Side-chain chemistry at a nanobody interface with a metal-dependent transcriptional regulator

A helical surface rich in charged residues poses a chemical problem for any binder. Its glutamates, lysines and arginines are already well solvated, so a partner must compensate for the water it displaces while also fitting the nonpolar groups between them. The surface considered here belongs to a metal-dependent transcriptional regulator from the Terrabacteria group, and the binder is a 125-residue nanobody.

Target sequence: MSKKIYESGEMYLETILRLKETQETVRFVDIVKETKKAKSTVSQALTELKTKSFLKEGPNGELLLTKKGRKVAEDIYEKHCILTEFFIKLGVDPRIAEEDSCKFEHDISEETFQAIKKALEKGEPL

Starting nanobody sequence: QVQLQESGGGLVQAGGSLRLSCAASGGPFRLPSMGWFRQAPGKEREFVAASTAISGDTYYADSVRGRFTISRDNAKNTVYLEMNSLKPEDTAVYYCAARRGGLGENSSPEDVNFWGQGTQVTVSS

Structure prediction before any mutation:
């Protein structure tokens, strides 16, 4: 998984979503391990996300996405997947394609993303 | 939690055919690449085939190109592997694989995000 400089709340929400794909519960320590950010950095980010109602914490420290947080995480997840498929279709090595998708998924405009998505849905050679 | 469930393995004579299926559940339903790896006894797990969700592009290992066909049913989040003209060297445990990024001819097992439990395919001479 890419360890780029995307330090926005979107990265943390997506990380929680991804870890839930392989784990029943996700806790603070899992986020520190996955993102490799300093504990204080992670703690501040998760606290902000909880304050803004993207995230909540269960009784045993379990991290849970709210409806609002899940929407954000799913949108970023979709961008990750579609951008990666697009780069592969252009002939990019799959590992590099995913790394570059991580660079773009938080910053790409919605117009550009939708154009890429439509190009893929047509199934034509690029 | 994402789960991949394989089915369709078994014993077949050389020259025969089998069809494997793998359904994904328990997470974001639109994984962009799903496919198959295989592992023969004493060998490393190797890429076999993959299909993308959006464009429907397919990728094959050279050893199976022209004999195996991968297809995908996005509504069921299921990938299929039609294996024809089977050879004894195709004998292996076949693993369903999925990656949030892409899977292609150069993918290694380390690139896979989710694995199925595997299904045995045995091709007798």
């Amino acid at each position: 998984m890419s360890k780029k400089i995307y330090e926005s709340g979107e990265m943390y929400l997506e990380t929680i979503l991804r870890l839930k794909e392989t784990q029943e519960t996700v806790r603070f320590v899992d986020i520190v391990k996955e993102t490799k950010k300093a504990k204080s950095t992670v703690s501040q980010a998760l606290t902000e996300l909880k304050t803004k109602s993207f995230l909540k914490e269960g009784p045993n420290g379990e991290l849970l996405l709210t409806k609002k947080g899940r929407k954000v995480a799913e949108d970023i997840y979709e961008k990750h997947c579609i951008l990666t498929e697009f780069f592969i279709k252009l002939g990019v090595d799959p590992r590099i394609a995913e790394e570059d998708s991580c660079k773009f998924e938080h910053d790409i405009s919605e117009e550009t993303f939708q154009a890429i998505k439509k190009a893929l849905e047509k199934g034509e050679p690029l | 939690q994402v789960q991949l469930q394989e089915s369709g393995g078994g014993l077949v004579q050389a020259g025969g055919s089998l069809r494997l299926s793998c359904a994904a559940s328990g997470g974001p339903f639109r994984l962009p690449s799903m496919g198959w790896f295989r592992q023969a006894p004493g060998k490393e797990r190797e890429f076999v085939a993959a299909s993308t969700a959006i464009s429907g592009d397919t990728y094959y290992a050279d050893s199976v190109r022209g004999r195996f066909t991968i297809s995908r049913d996005n509504a069921k989040n299921t990938v299929y592997l039609e294996m024809n003209s089977l050879k004894p060297e195709d004998t292996a445990v076949y693993y369903c694989a999925a990656r949030r990024g892409g899977l292609g001819e150069n993918s290694s097992p380390e690139d896979v995000n989710f694995w199925g439990q595997g299904t045995q395919v045995t091709v007798s001479s």

Every structure and effect described here comes from computational prediction, and none from measurement. Residues are numbered sequentially along each chain, without an antibody numbering scheme. Each candidate carries a substitution in the best design so far, called the parent.

In the starting model, the nanobody's CDR2 gathers around target E85 and pairs D57 with target K89. In CDR3, R99, R100 and D111 form salt bridges with target E98, E21 and R95, respectively. Binder V2, P28 and F114 also rest against target E21.

The first candidate carries N106V in CDR3, where the asparagine only grazes target D93. What this variant does to predicted binding, relative to the parent, is reduce it. No reliable pose emerges, and so faint an original contact does little to explain the loss. The parent is kept.

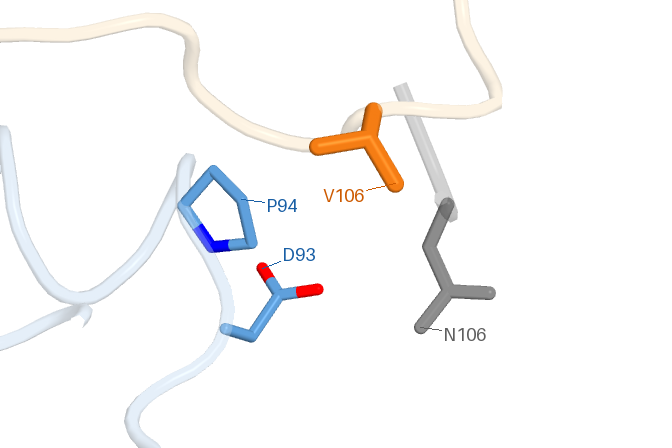
N106V laid onto the parent's pose near target D93 and P94, with the old side chain gray, the new one orange and target residues blue. The close-ups each come from a single predicted structure, whose polar contacts are dashed; the text follows the consensus of the predictions, so the two can differ.

The neighboring serine, which lightly brushes target P94, is changed by S107A. Binding is computed to be essentially unaltered. The alanine makes no persistent contact with the target, suggesting that the hydroxyl contributes little. The substitution is not adopted.

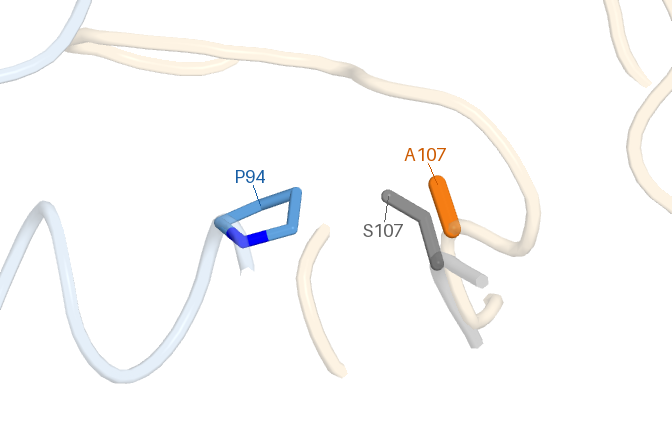
S107A beside target P94.

In CDR2, I54V shortens a side chain that lies against target E85, L120 and E121, at a position with a backbone hydrogen bond to E85. As modeled, it appears to leave binding about the same. Valine keeps these contacts and also meets target I82, so a smaller branched side chain seems adequate. The parent retains isoleucine.

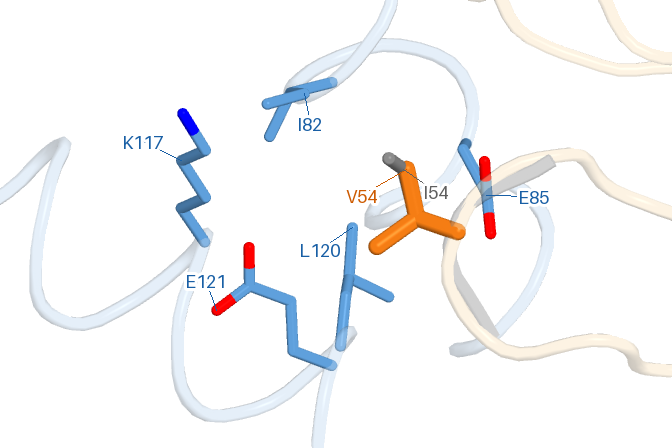
I54V with target I82, E85, K117, L120 and E121.

T52R replaces a CDR2 threonine that both hydrogen-bonds to target E85 and packs against it. Its predicted effect is to reduce binding greatly, and the nanobody can no longer be placed with confidence. Although arginine complements glutamate in charge, its long side chain probably cannot reproduce the close fit of threonine.

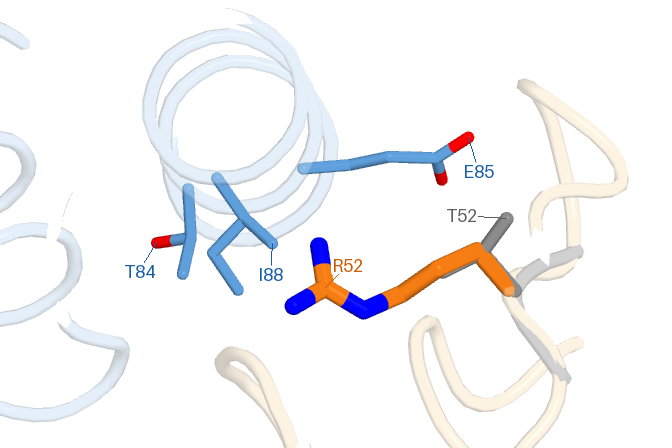
T52R laid onto the parent's pose, with target T84, E85 and I88.

P32N alters a CDR1 proline that has no lasting contact with the target. Much tighter binding is computed for this candidate, which becomes the parent. The asparagine itself only skims target Y77, but the adjacent binder residue L31 now packs against target Y77, E78 and C81. The benefit is therefore likely to be indirect: proline restricts the backbone, and replacing it may let the loop settle with its leucine against the helix.

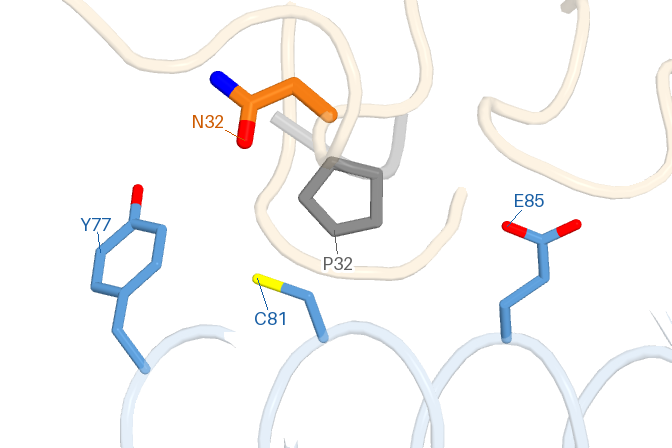
P32N with target Y77, C81 and E85.

Another CDR1 proline, which in this parent rests on target Y77, is the site of P28Y. The modeled substitution appears to enhance binding. Tyrosine keeps the contact with Y77, extends to target L17 and E74, and hydrogen-bonds to E74. A broad ring with a polar tip plausibly suits this mixture of nonpolar surface and carboxylate. The candidate becomes the parent, carrying both Y28 and N32.

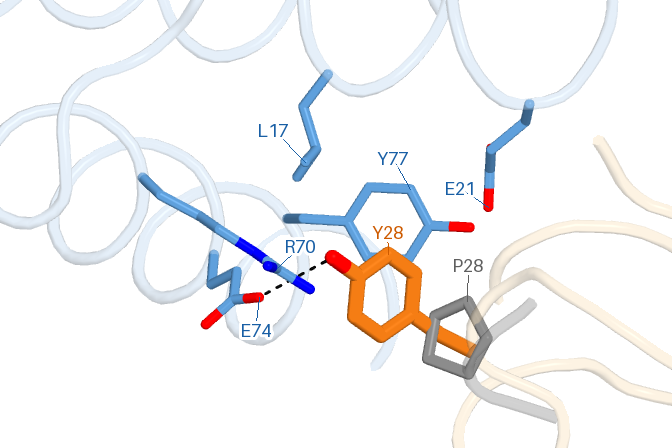
P28Y with target L17, E21, R70, E74 and Y77.

A53H introduces an imidazole at a CDR2 position whose backbone hydrogen-bonds to target E85. What it does to predicted binding is weaken it severely. The complex has no dependable pose, but one inference is that the ring crowds a loop that must approach E85 closely. Alanine stays.

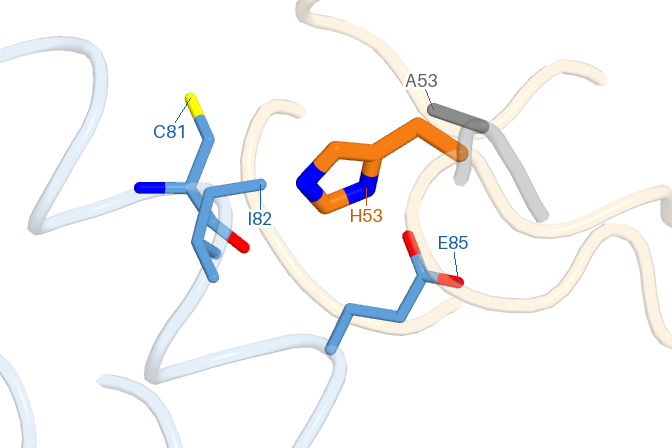
A53H laid onto the parent's pose, with target C81, I82 and E85.

In CDR3, G101K adds a long, charged side chain to a glycine in glancing contact with target C81, T84 and E85. Far weaker binding is computed, with no well-defined arrangement of the complex, and the parent stands. The nearby acidic groups evidently do not compensate, perhaps because space is tight or the loop needs the flexibility of glycine.

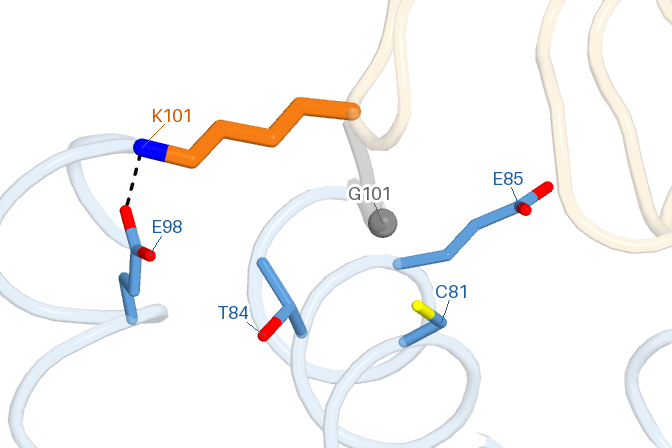
G101K with target C81, T84, E85 and E98.

G101W places a large aromatic group at the same lightly touching position. In the model it appears to impair binding severely, again without a trustworthy pose, and it is set aside. Since tryptophan fares like lysine, charge alone is unlikely to be the difficulty.

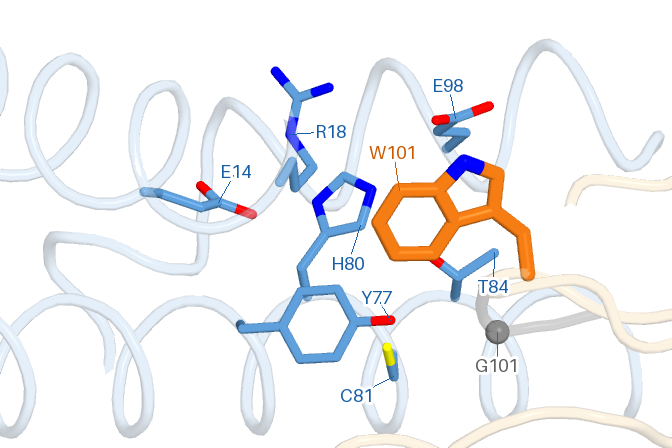
G101W with target residues including Y77, H80, C81, T84 and E98.

G101P exchanges that glycine for a compact, rigid ring. The predicted effect is a large reduction in binding, so glycine is retained. Proline packs against target C81, T84 and E98, but binder T52 loses its packing on target E85, binder A53 its backbone hydrogen bond to E85, and binder Q1 its contact with target Q23. Local gains thus seem to come at the expense of the wider interface. Taken together, these variants suggest that the small size or backbone freedom of glycine lets the nanobody seat fully.

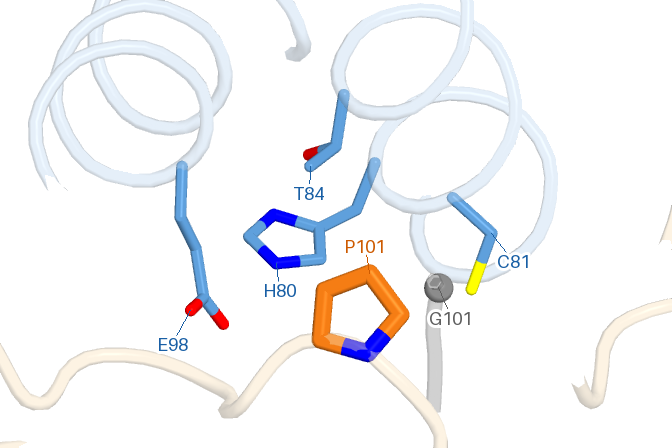
G101P with target H80, C81, T84 and E98, the parent laid onto the variant's pose.

I54V is now made in the parent with the altered CDR1, where isoleucine contacts target I82, E85, L120 and E121. Computed binding is practically unchanged. Valine preserves all of this packing and the backbone hydrogen bond to E85, so the extra carbon of isoleucine seems dispensable in either background. The parent remains as it is.

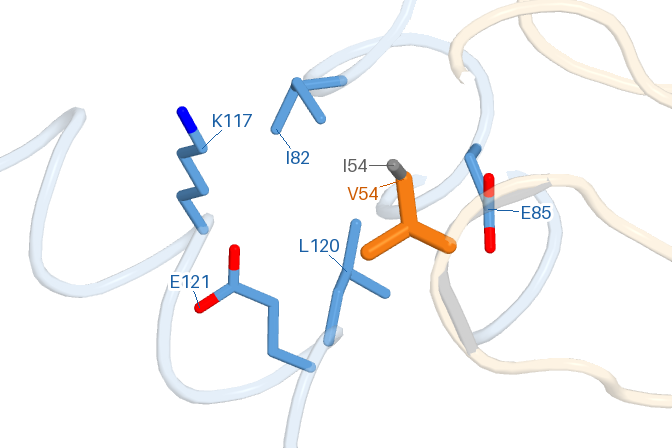
I54V among target I82, E85, K117, L120 and E121.

T52N substitutes an amide for the threonine that packs against and hydrogen-bonds to target E85. This change appears, as modeled, to impair binding greatly, and it is not carried forward. No confident placement is obtained. Asparagine is fairly small and can donate hydrogen bonds, yet it fares like arginine, which suggests that the branched shape of threonine or the exact position of its hydroxyl matters.

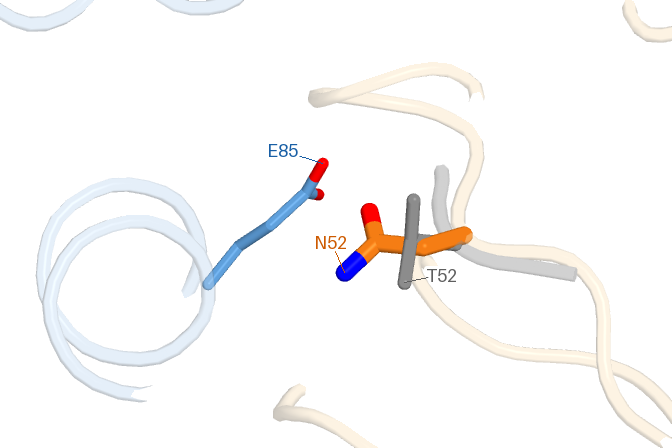
T52N laid onto the parent's pose beside target E85.

S55G removes the side chain of a CDR2 serine that touches target L120 and hydrogen-bonds to target E85 through both backbone and hydroxyl. What this does to predicted binding is essentially nothing. Glycine keeps only the backbone bond, and binder D57 now lies near the like charge of target E85. The serine side chain therefore seems less important than its contacts imply, although it remains in the parent.

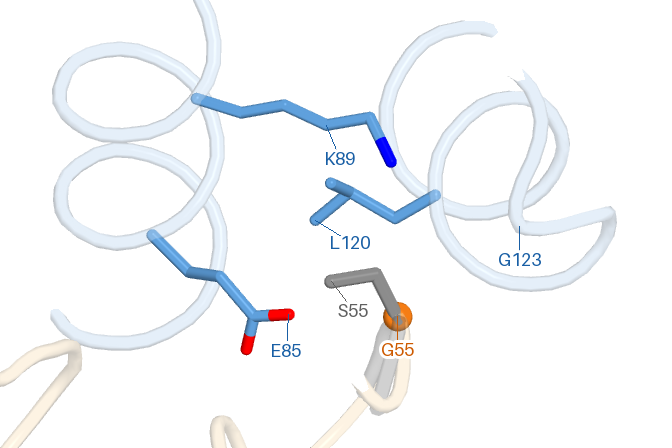
S55G with target E85, K89, L120 and G123.

R100N changes a CDR3 arginine that forms a salt bridge with target E21, hydrogen-bonds to target Y77, and lies against both Y77 and the similarly charged target R18. Much weaker binding is computed. Asparagine still packs and hydrogen-bonds with Y77, but the salt bridge and the R18 contact disappear, as does the packing of binder Q1 on target T22. The reach and charge of arginine probably outweigh any repulsion from R18, and it is kept.

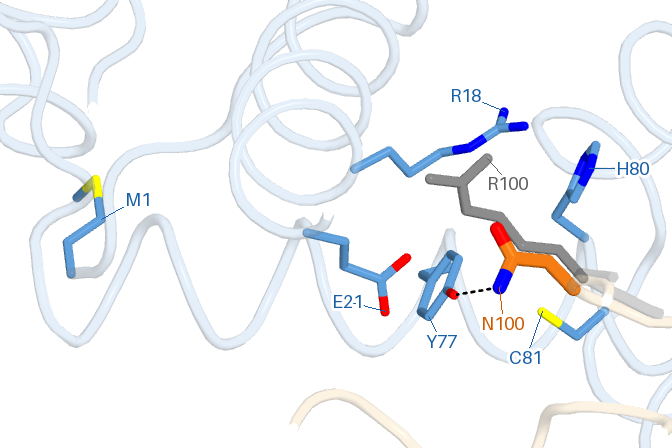
R100N with target residues including R18, E21, Y77, H80 and C81.

S55Y puts a phenol in place of the serine that sits between target E85 and L120. The modeled candidate appears to bind far less well and is discarded. Its pose is uncertain, but tyrosine may simply be too large, holding its hydroxyl much farther from the backbone than serine does.

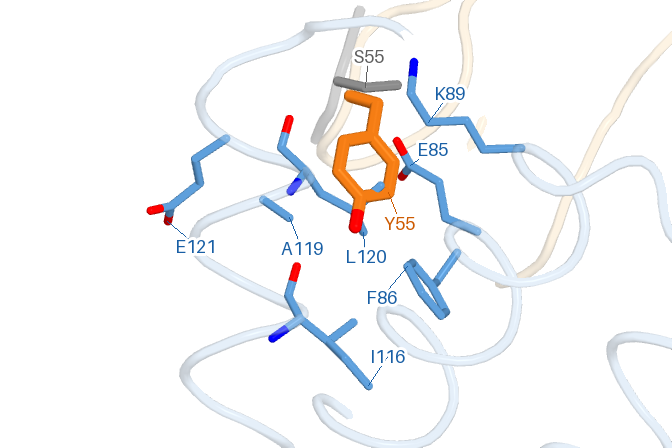
S55Y laid onto the parent's pose, with target residues including E85, F86, K89 and L120.

S108D introduces a negative charge at a CDR3 serine in marginal contact with target R95. It makes almost no difference to predicted binding and is not adopted. Aspartate likewise only grazes R95, without forming a salt bridge. Opposite charges presumably gain little when they remain loosely associated and exposed to water.

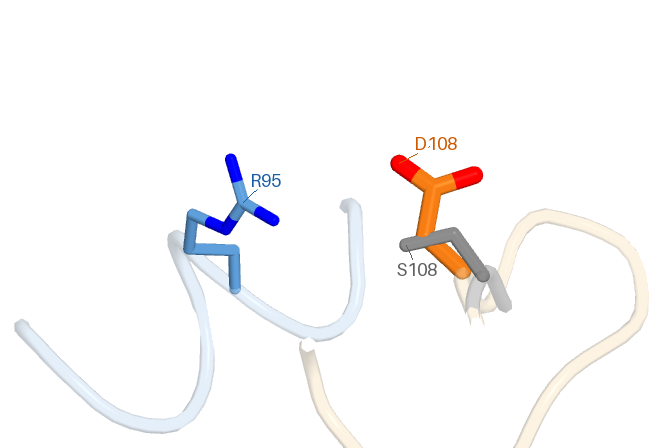
S108D beside target R95.

S55R replaces the serine bonded to target E85 with a positively charged arginine. Computed binding is much weaker, and no reliable pose is found, so the parent is unchanged. Any attraction to the glutamate is probably outweighed by the difficulty of accommodating so long a side chain.

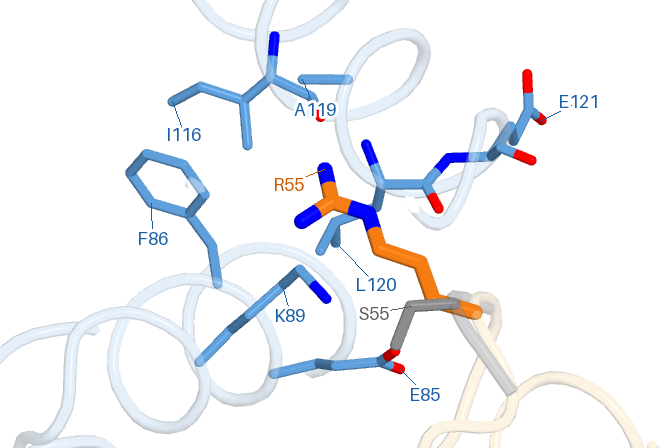
S55R laid onto the parent's pose, with target residues including E85, K89, A119 and L120.

S55K brings a slimmer cation to the same position by target E85 and L120. In the model it appears to impair binding severely, leaving the pose unresolved, and serine is retained. With glycine tolerated but tyrosine, arginine and lysine all disfavored, size is the simplest explanation. Repulsion from nearby target K89 could add to the cost for the cations.

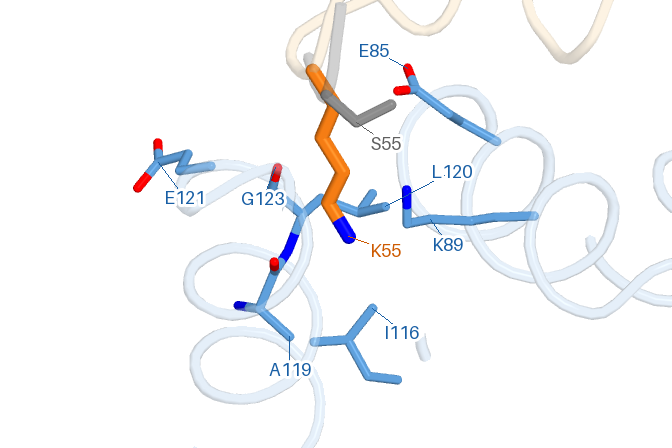
S55K laid onto the parent's pose, with target residues including E85, K89, L120 and E121.

The best design overall carries P32N and P28Y. It is predicted to bind far better than the starting nanobody, and its interface is modeled with confidence.

Final nanobody sequence: QVQLQESGGGLVQAGGSLRLSCAASGGYFRLNSMGWFRQAPGKEREFVAASTAISGDTYYADSVRGRFTISRDNAKNTVYLEMNSLKPEDTAVYYCAARRGGLGENSSPEDVNFWGQGTQVTVSS

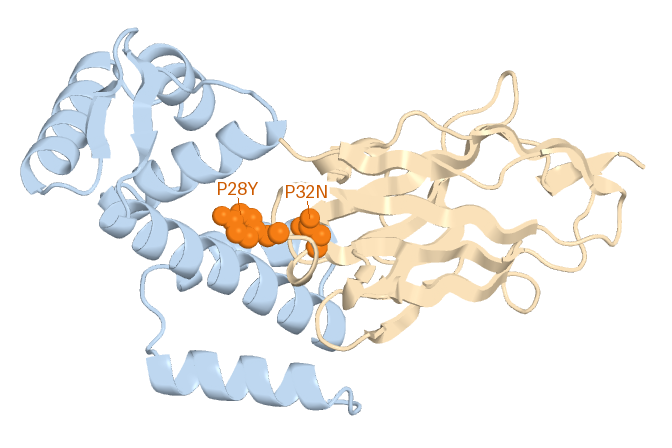
The whole final complex, with the target pale blue, the binder pale orange and the side chains that differ from the start shown as orange spheres.

For this target, the predictions favor a CDR1 that lies against the surface around target Y77. Tyrosine at binder position 28 supplies aromatic packing and a hydrogen bond to target E74, while asparagine in place of proline at 32 appears to let binder L31 reach the helix. They also favor a compact CDR2 that offers backbone hydrogen bonds to target E85, with threonine at 52, alanine at 53, isoleucine or valine at 54, and serine or glycine at 55. In CDR3 they prefer glycine at 101 and an arginine at 100 that can reach target E21. The salt bridges of binder D57, R99 and D111 and the packing of binder V2 and F114 persist in the final model, although no substitution tests their contribution.

The predictions disfavor bulky side chains at binder positions 53 and 55, even where a positive charge seems to complement the target, along with every replacement tried at 52, 100 and 101, and valine at 106. The small changes at 107 and 108 offer nothing appreciable. Better predicted binding comes from extending the contacts of CDR1 while preserving the close fit around target E85.